Substitutions in a minibinder against a Streptomyces DUF4262 protein

The target was a DUF4262 domain-containing protein from Streptomyces, possibly one domain of a longer chain.

Target sequence: MLDADLYLRRVRETIAQHGHAVQYVYGDLYLGLRPLAYTVGLHTRSGCDYELAVTGLEPHTSAFLLTTLADVLTFNDLAPADGLEIDGILPDGLTLHLRPADHPEHLGIIHAVYGTTPPVWQAVVTGSAHNSPFIPLL

Its site comprised a strand running from A21 to V25, the adjoining Y26, the N-terminus and two helical stretches, one bearing Y7, R10, V11 and T14, the other P59, H60, A63, F64 and T67. The binder had 70 residues, with two strands followed by helices.

Starting binder: SPVVLFIYVPFKSPDGTSVPFPFELTLNANPSDEVRRLLRELEEAVEAGDPEAVRELLEELQEEAEEEQQ

The two are predicted to dock like this:
Amino acid sequence: MLDADLYLRRVRETIAQHGHAVQYVYGDLYLGLRPLAYTVGLHTRSGCDYELAVTGLEPHTSAFLLTTLADVLTFNDLAPADGLEIDGILPDGLTLHLRPADHPEHLGIIHAVYGTTPPVWQAVVTGSAHNSPFIPLL
Amino acid sequence: SPVVLFIYVPFKSPDGTSVPFPFELTLNANPSDEVRRLLRELEEAVEAGDPEAVRELLEELQEEAEEEQQ
């Protein structure tokens, strides 16, 4: 367990070492809050001005989906756009598509590290619409 | 390849104050059955609103996940 200053220092070190960090926030079923994960520091990569997010997934799945998606977008020089579909990351022909996050200001670790919040794109798995009637990204 | 994950649990005490557990965890893409079991138990402890169980499970997860990186 870390205090706030040490936590943010570790986040910054991770960004320096790996090009981004992943913040995961558990949900609360009674409040209708889905679990949430988002990147921190991705926007500082060359040619990148955004962060990525997903909701409704387990911690390990979220972390690897976001990291893989970030690598695909940046390696292929793909700019996120509303409705952009990305094949080949998920098994069984499942597709990711991107939409703008509704409330990027709620992603507090980005603001804590950088003092601002860049655009955030939510990745949505095809077929995830029948998972839960929960609120989309924050 | 492993990914460093920072976990926040939005936990409220009975008097309504939030008690965040900021926690650092490094995970493989395909974690072991033991790590997966601990993640499920953690989800159950969060759902149950049991902060002592959450703290203990996060510590066990950190130890087990670090061993898995070795």

All structures and effects on binding were computed with a model, not measured. Each mutant was built on and compared with the baseline, the best design up to that point.

Mutant 1. V3L changed a first-strand valine that rested against target A63, F64 and T67. Applied to this binder, it was predicted to be highly beneficial for binding, and it entered the baseline. Leucine kept those contacts and also reached target H60, probably because its extra carbon covered more of the helical surface. Binder L5, I7 and N28 gained contacts too, while L39 lost its packing.

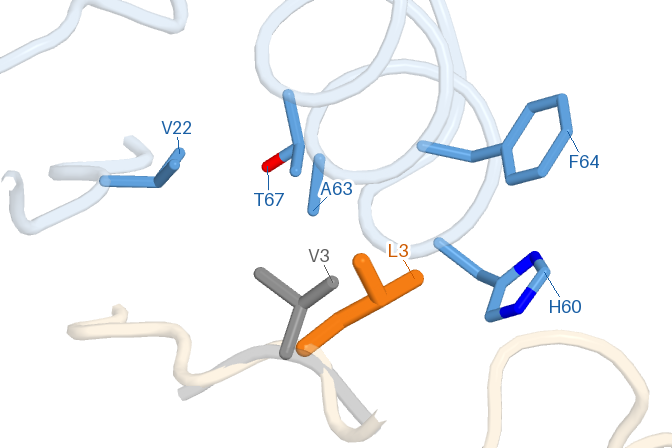
V3L beside target V22, H60, A63, F64 and T67, with the old side chain gray, the new one orange and target residues blue. Throughout, dashed lines are the polar contacts of just the one model drawn; only those that persist from model to model count as bonds in the text.

Mutant 2. A29S altered a loop residue whose backbone hydrogen-bonded to target H60. In the computational screen, it was predicted to leave binding essentially unchanged, and it was not kept. Serine made the same backbone bond, and its hydroxyl found no partner on the target.

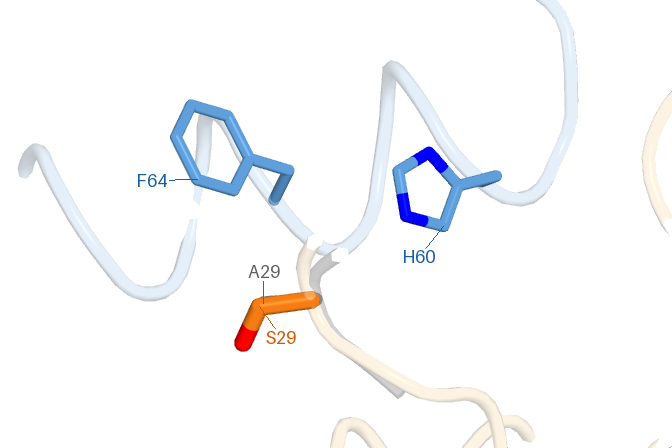
A29S with target H60 and F64.

Mutant 3. P22Y replaced a second-strand proline that lay against target Y7. The prediction was a probable improvement, and the substitution joined the baseline. Tyrosine still packed on Y7 and added a backbone hydrogen bond with target L2. Proline lacks an amide hydrogen, so restoring an ordinary backbone may have let this strand pair with the target's N-terminus.

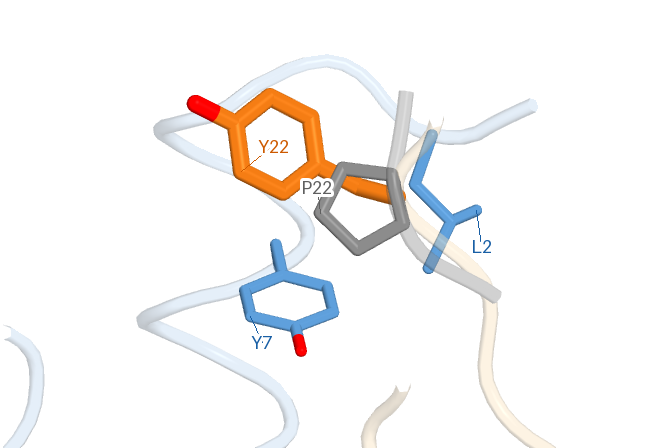
P22Y with target L2 and Y7.

Mutant 4. F21Y+Y22F changed neighboring second-strand residues, the first touching target M1 and the second target L2 and Y7. The pair was expected to leave binding as it was, so the baseline stood. Both rings kept their contacts, including the backbone bond to L2, suggesting that a hydroxyl mattered little at either position.

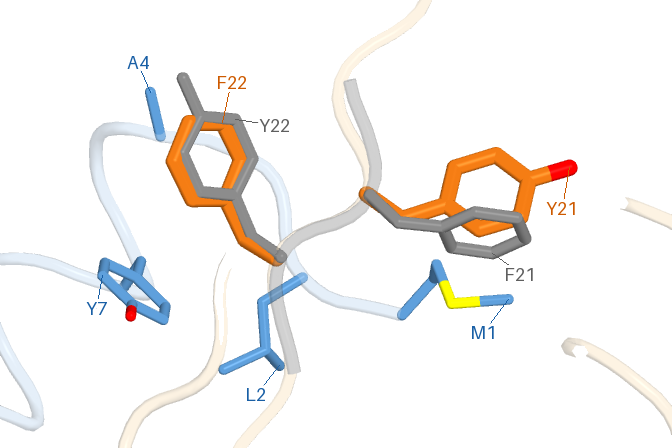
F21Y+Y22F with target M1, L2, A4 and Y7.

Mutant 5. F21E+A29I changed the ring against target M1 and the loop residue bonded to target H60. Computationally, this mutant bound comparably to the baseline and was set aside. Glutamate still touched M1, while isoleucine kept the backbone bond and reached target F64. Either both positions were tolerant or their effects canceled.

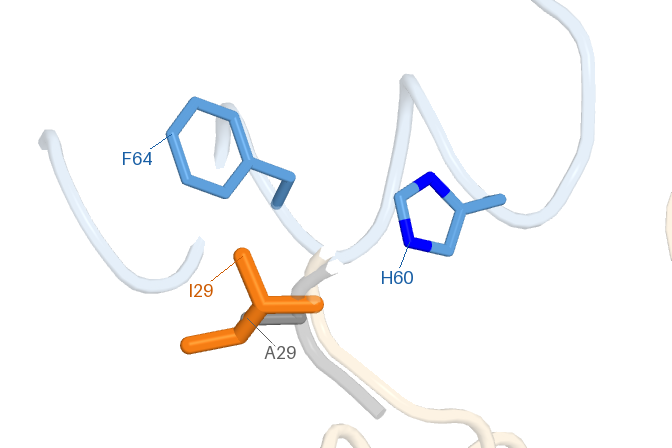
A29I with target H60 and F64.

Mutant 6. L27S replaced a second-strand leucine that leaned on target H60. It was predicted to be unfavorable for binding and was dropped. Serine still touched H60 and even hydrogen-bonded to it, but binder L3 lost target A63 and F64, and binder L5 lost target V22. Leucine's bulk probably supported this nonpolar cluster in a way that a small polar group could not.

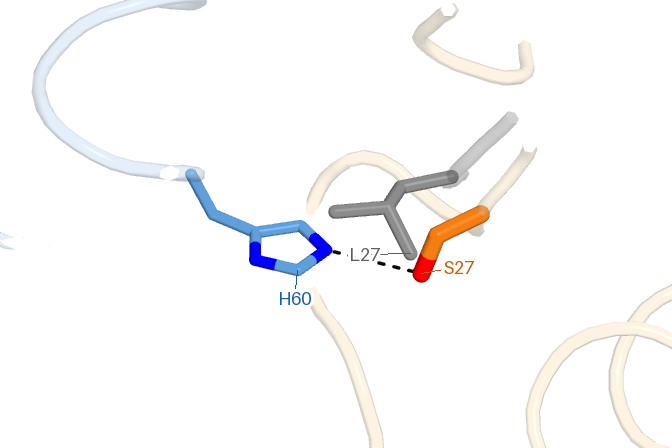
L27S with target H60.

Mutant 7. F6W+Y8F altered two first-strand residues that paired with the target's backbone, F6 at V22 and Y24, and Y8 at Y24 and Y26. The F6 ring also sat among target Y7, R10, V11, T14 and A21. On this binder, the pair was predicted to be strongly detrimental and was discarded. Strand pairing survived, tryptophan hydrogen-bonded to target T14, and F8 touched target V25. However, binder Y22 lost its bond to target L2, and binder E24 its salt bridge to target R10. The larger indole may have crowded the pocket, although neither substitution was tested alone.

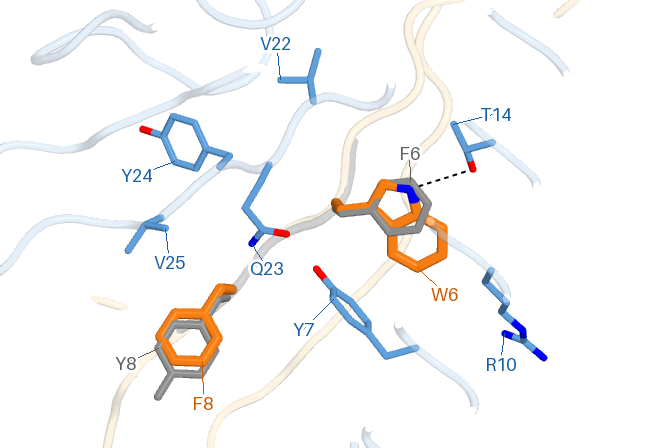
F6W+Y8F with target Y7, R10, T14 and the strand from V22 to V25.

Mutant 8. F6N+F23H changed the same pocket residue and a second-strand ring that only grazed target Y7. The screen predicted much weaker binding, and the baseline was retained. Asparagine kept the backbone bonds and packed on target Y7 and V11, but lost R10, T14 and A21. Histidine remained marginal to the interface. A small amide probably suited the largely nonpolar pocket poorly, though F23H could also have disturbed the binder's fold.

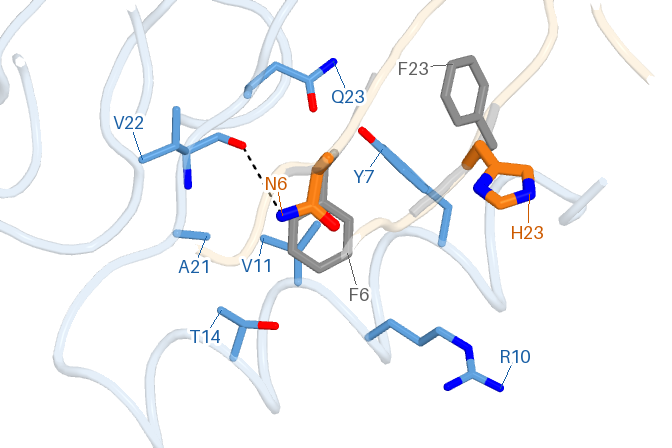
F6N+F23H with target Y7, R10, V11, T14 and A21.

Mutant 9. L39E altered a first-helix residue that scarcely reached target H60. The prediction was a probable wash, and it was not adopted. Glutamate packed on target P59 and H60 and hydrogen-bonded to the histidine's side chain and backbone. Meanwhile, binder L3, V4 and L5 each lost a contact, which may have offset the gains.

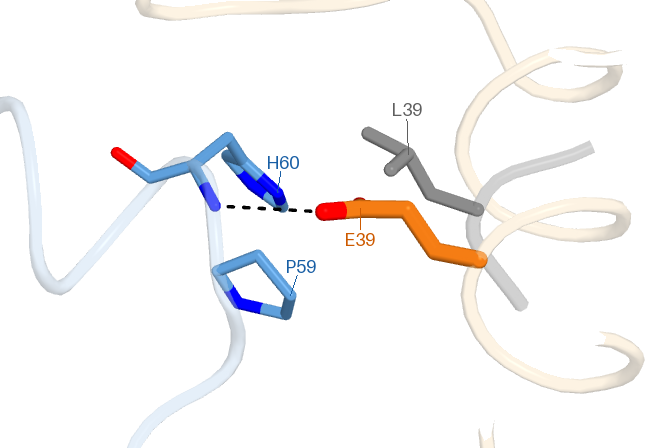
L39E with target P59 and H60.

Mutant 10. L5V shortened a first-strand residue that contacted target V22, P59 and A63. It was expected to leave binding about the same, and leucine stayed. Valine only brushed those residues and target Y24. Apparently close packing was dispensable here, or valine's preference for strands compensated.

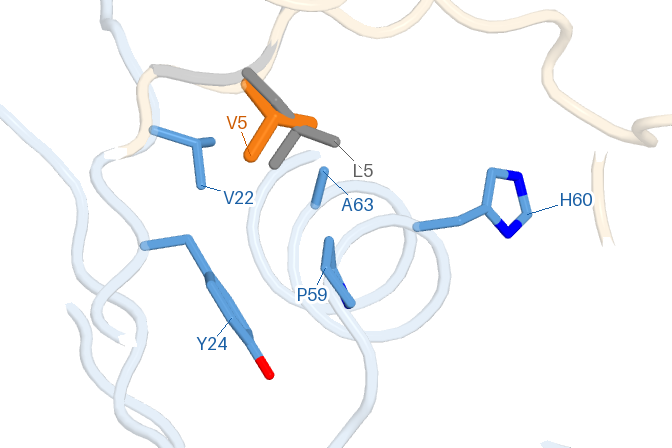
L5V with target V22, Y24, P59, H60 and A63.

Mutant 11. P2V changed a residue near the binder's N-terminus that had no persistent target contact. In the calculations, the mutant bound much like the baseline and was passed over. Valine made no lasting contact either, consistent with a position outside the interface.

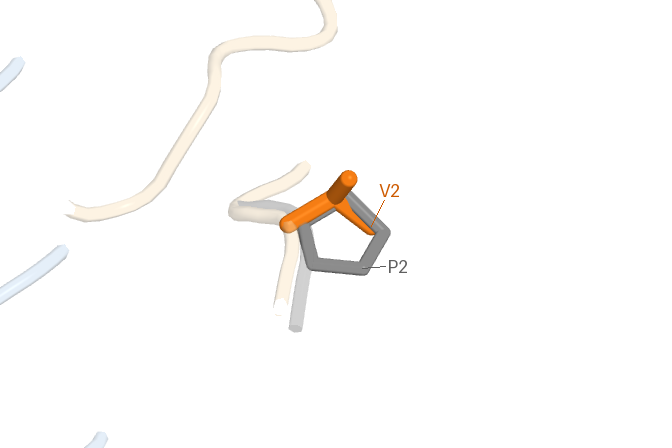
P2V, with no target residue close enough to be drawn.

Mutant 12. L27Y+L42Y replaced the second-strand leucine against target H60 and a first-helix leucine against target Y26. The pair was predicted to be highly unfavorable for binding and was rejected. The model could not place the binder reliably, so no new contacts could be read. Two larger rings may have disrupted packing, but either could have been responsible.

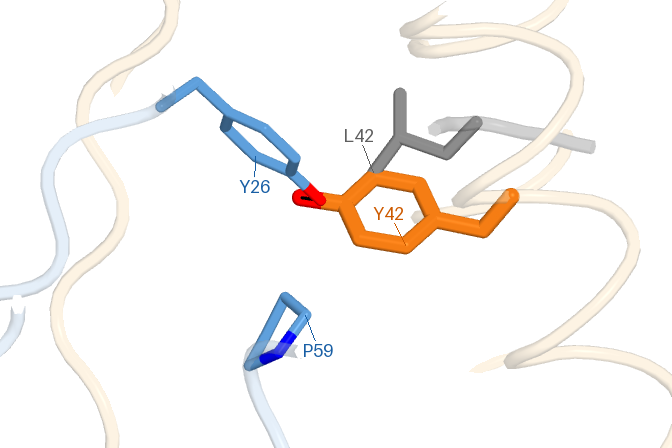
L42Y with target Y26 and P59.

Mutant 13. V4L+L27A enlarged a first-strand residue touching target T14 and trimmed the one touching target H60. Applied together, they were predicted to be severely detrimental, and neither was kept. Again the binding arrangement was too uncertain to interpret. Losing bulk at position 27 was a plausible cause, given L27S, but V4L may have contributed.

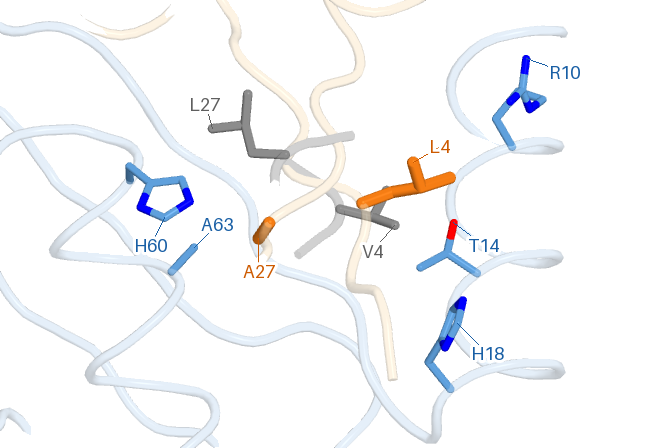
V4L+L27A with target R10, T14, H18, H60 and A63.

Mutant 14. A29P returned to the loop residue whose backbone bonded to target H60. The screen predicted no appreciable change in binding, and the baseline held. The bond persisted, which suggested that it used the residue's carbonyl oxygen, since proline has no amide hydrogen to donate.

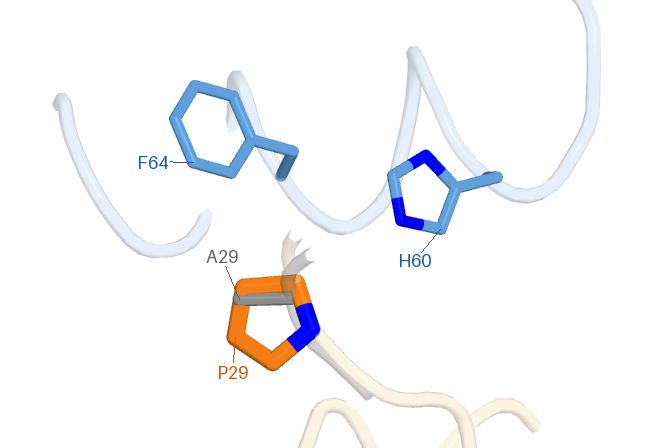
A29P with target H60 and F64.

Mutant 15. Y8H+A29E changed the first-strand residue paired with target Y24 and Y26 and the loop residue bonded to target H60. The computed verdict was a probable improvement, and both substitutions entered the baseline. The backbone bonds remained, and histidine packed on target V25. Glutamate added no contact, and earlier changes at position 29 had appeared neutral, hinting at a role for H8. Still, neither was isolated, and F8 had also touched V25, so the contacts did not fully explain the gain.

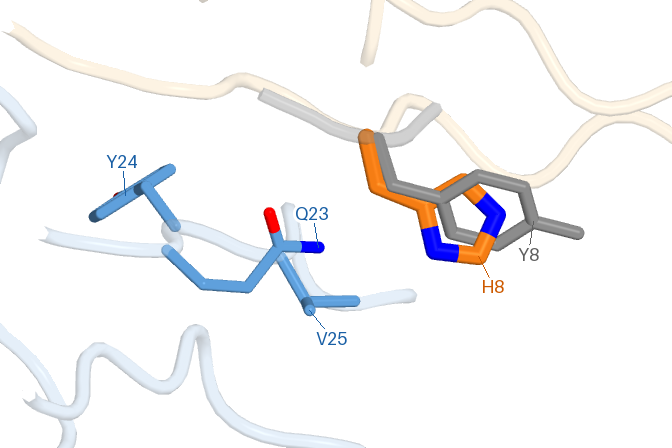
Y8H with target Q23, Y24 and V25.

Mutant 16. L5V+R36F changed the leucine now packing on target P59 and A63 and a first-helix arginine with no stable target contact. The pair was expected to leave binding as it stood and was not carried forward. Valine again made only glancing contacts. Phenylalanine settled against target H60 while binder L3 lost touch with it, perhaps an even trade.

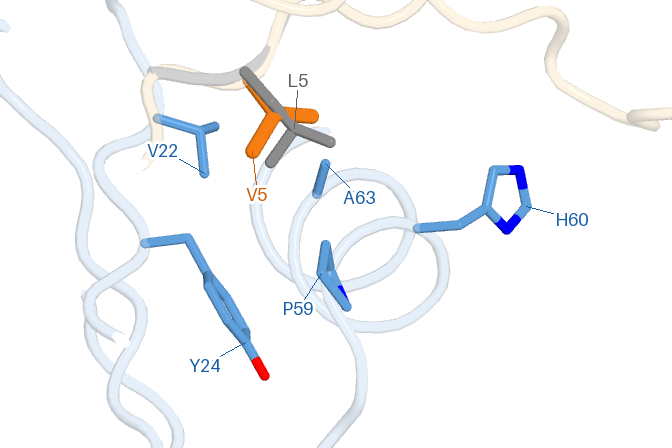
L5V with target V22, Y24, P59, H60 and A63.

Mutant 17. L5D placed a carboxylate where leucine had met target P59 and A63. Computationally, this mutant bound far less favorably than the baseline and was discarded. Aspartate kept only P59, and binder L3, N28 and E29 all lost their contacts with target H60. Because valine had been tolerated, the likely problem was a charge in nonpolar surroundings, rather than reduced size.

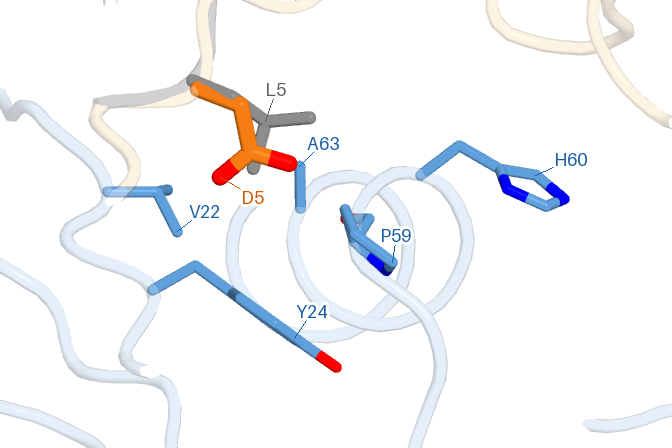
L5D with target V22, Y24, P59, H60 and A63.

Mutant 18. R36F, now alone, replaced the helical arginine that lacked a consistent target partner. It was predicted to be neutral for binding, and arginine stayed. The ring again packed on target H60. As with L39E, an added contact from this helix to the histidine seemed to offer little.

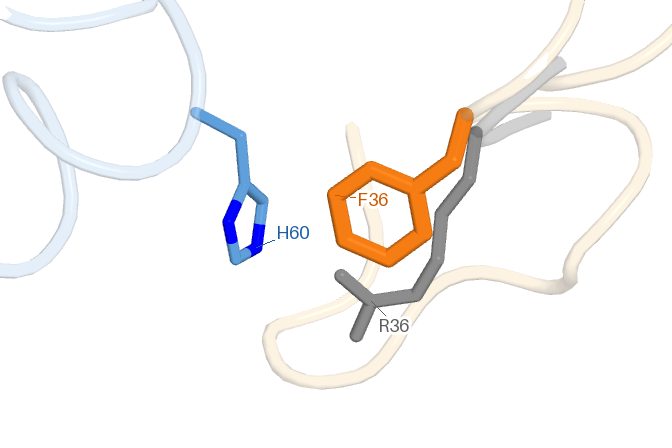
R36F with target H60.

Mutant 19. F6L+E29L changed the ring among target Y7, R10, V11, T14 and A21 and the loop residue bonded to target H60. On this binder, the pair was predicted to be neutral and was not adopted. Both kept their backbone bonds. L6 retained target Y7, V11 and T14 but lost R10 and A21, while binder Y22 gained packing on target L2 and A4. The pocket therefore seemed to accept a medium-sized nonpolar side chain without an aromatic ring.

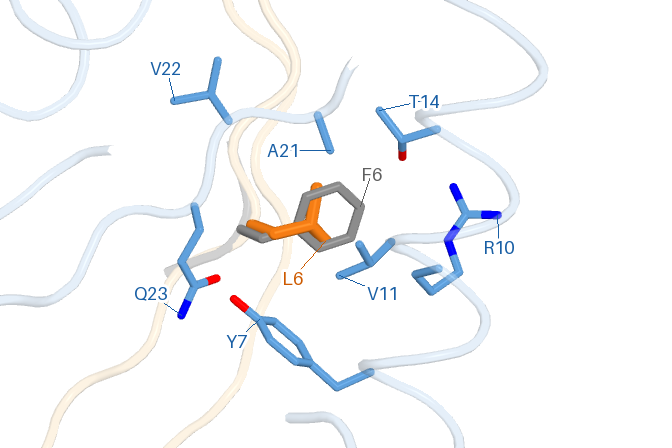
F6L with target Y7, R10, V11, T14 and A21.

The best design carried V3L+Y8H+P22Y+A29E. It was predicted to bind far better than the starting binder, with a confidently modeled interface.

Final binder: SPLVLFIHVPFKSPDGTSVPFYFELTLNENPSDEVRRLLRELEEAVEAGDPEAVRELLEELQEEAEEEQQ

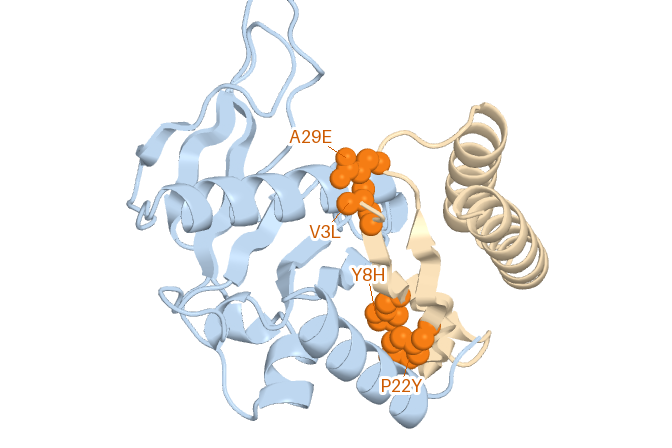
The final complex, with the target pale blue, the binder pale orange and the side chains that differ from the start as orange spheres.

Overall, the predictions favored a binder whose positions 6 and 8 paired with the backbone of target V22, Y24 and Y26, with nonpolar side chains nearby. They favored leucine at position 3 against target H60, A63, F64 and T67, supported by leucine at 27 and leucine or valine at 5. Position 6 suited phenylalanine, or apparently leucine, between target Y7, V11 and T14. Position 22 suited tyrosine or phenylalanine, with its backbone free to bond to target L2. Histidine at 8 was favored together with glutamate at 29, although 29 accepted varied side chains. The best design also kept binder I7, V9, P10, L42 and V46 around target Y26, and the salt bridge from binder E24 to target R10.

The predictions argued against aspartate at binder position 5, serine at 27 and proline at 22. They also disfavored tryptophan or asparagine at 6 and the pairs L27Y+L42Y and V4L+L27A, though these were seen only in double mutants. Extra contacts to target H60 from binder positions 36 and 39 brought no predicted advantage.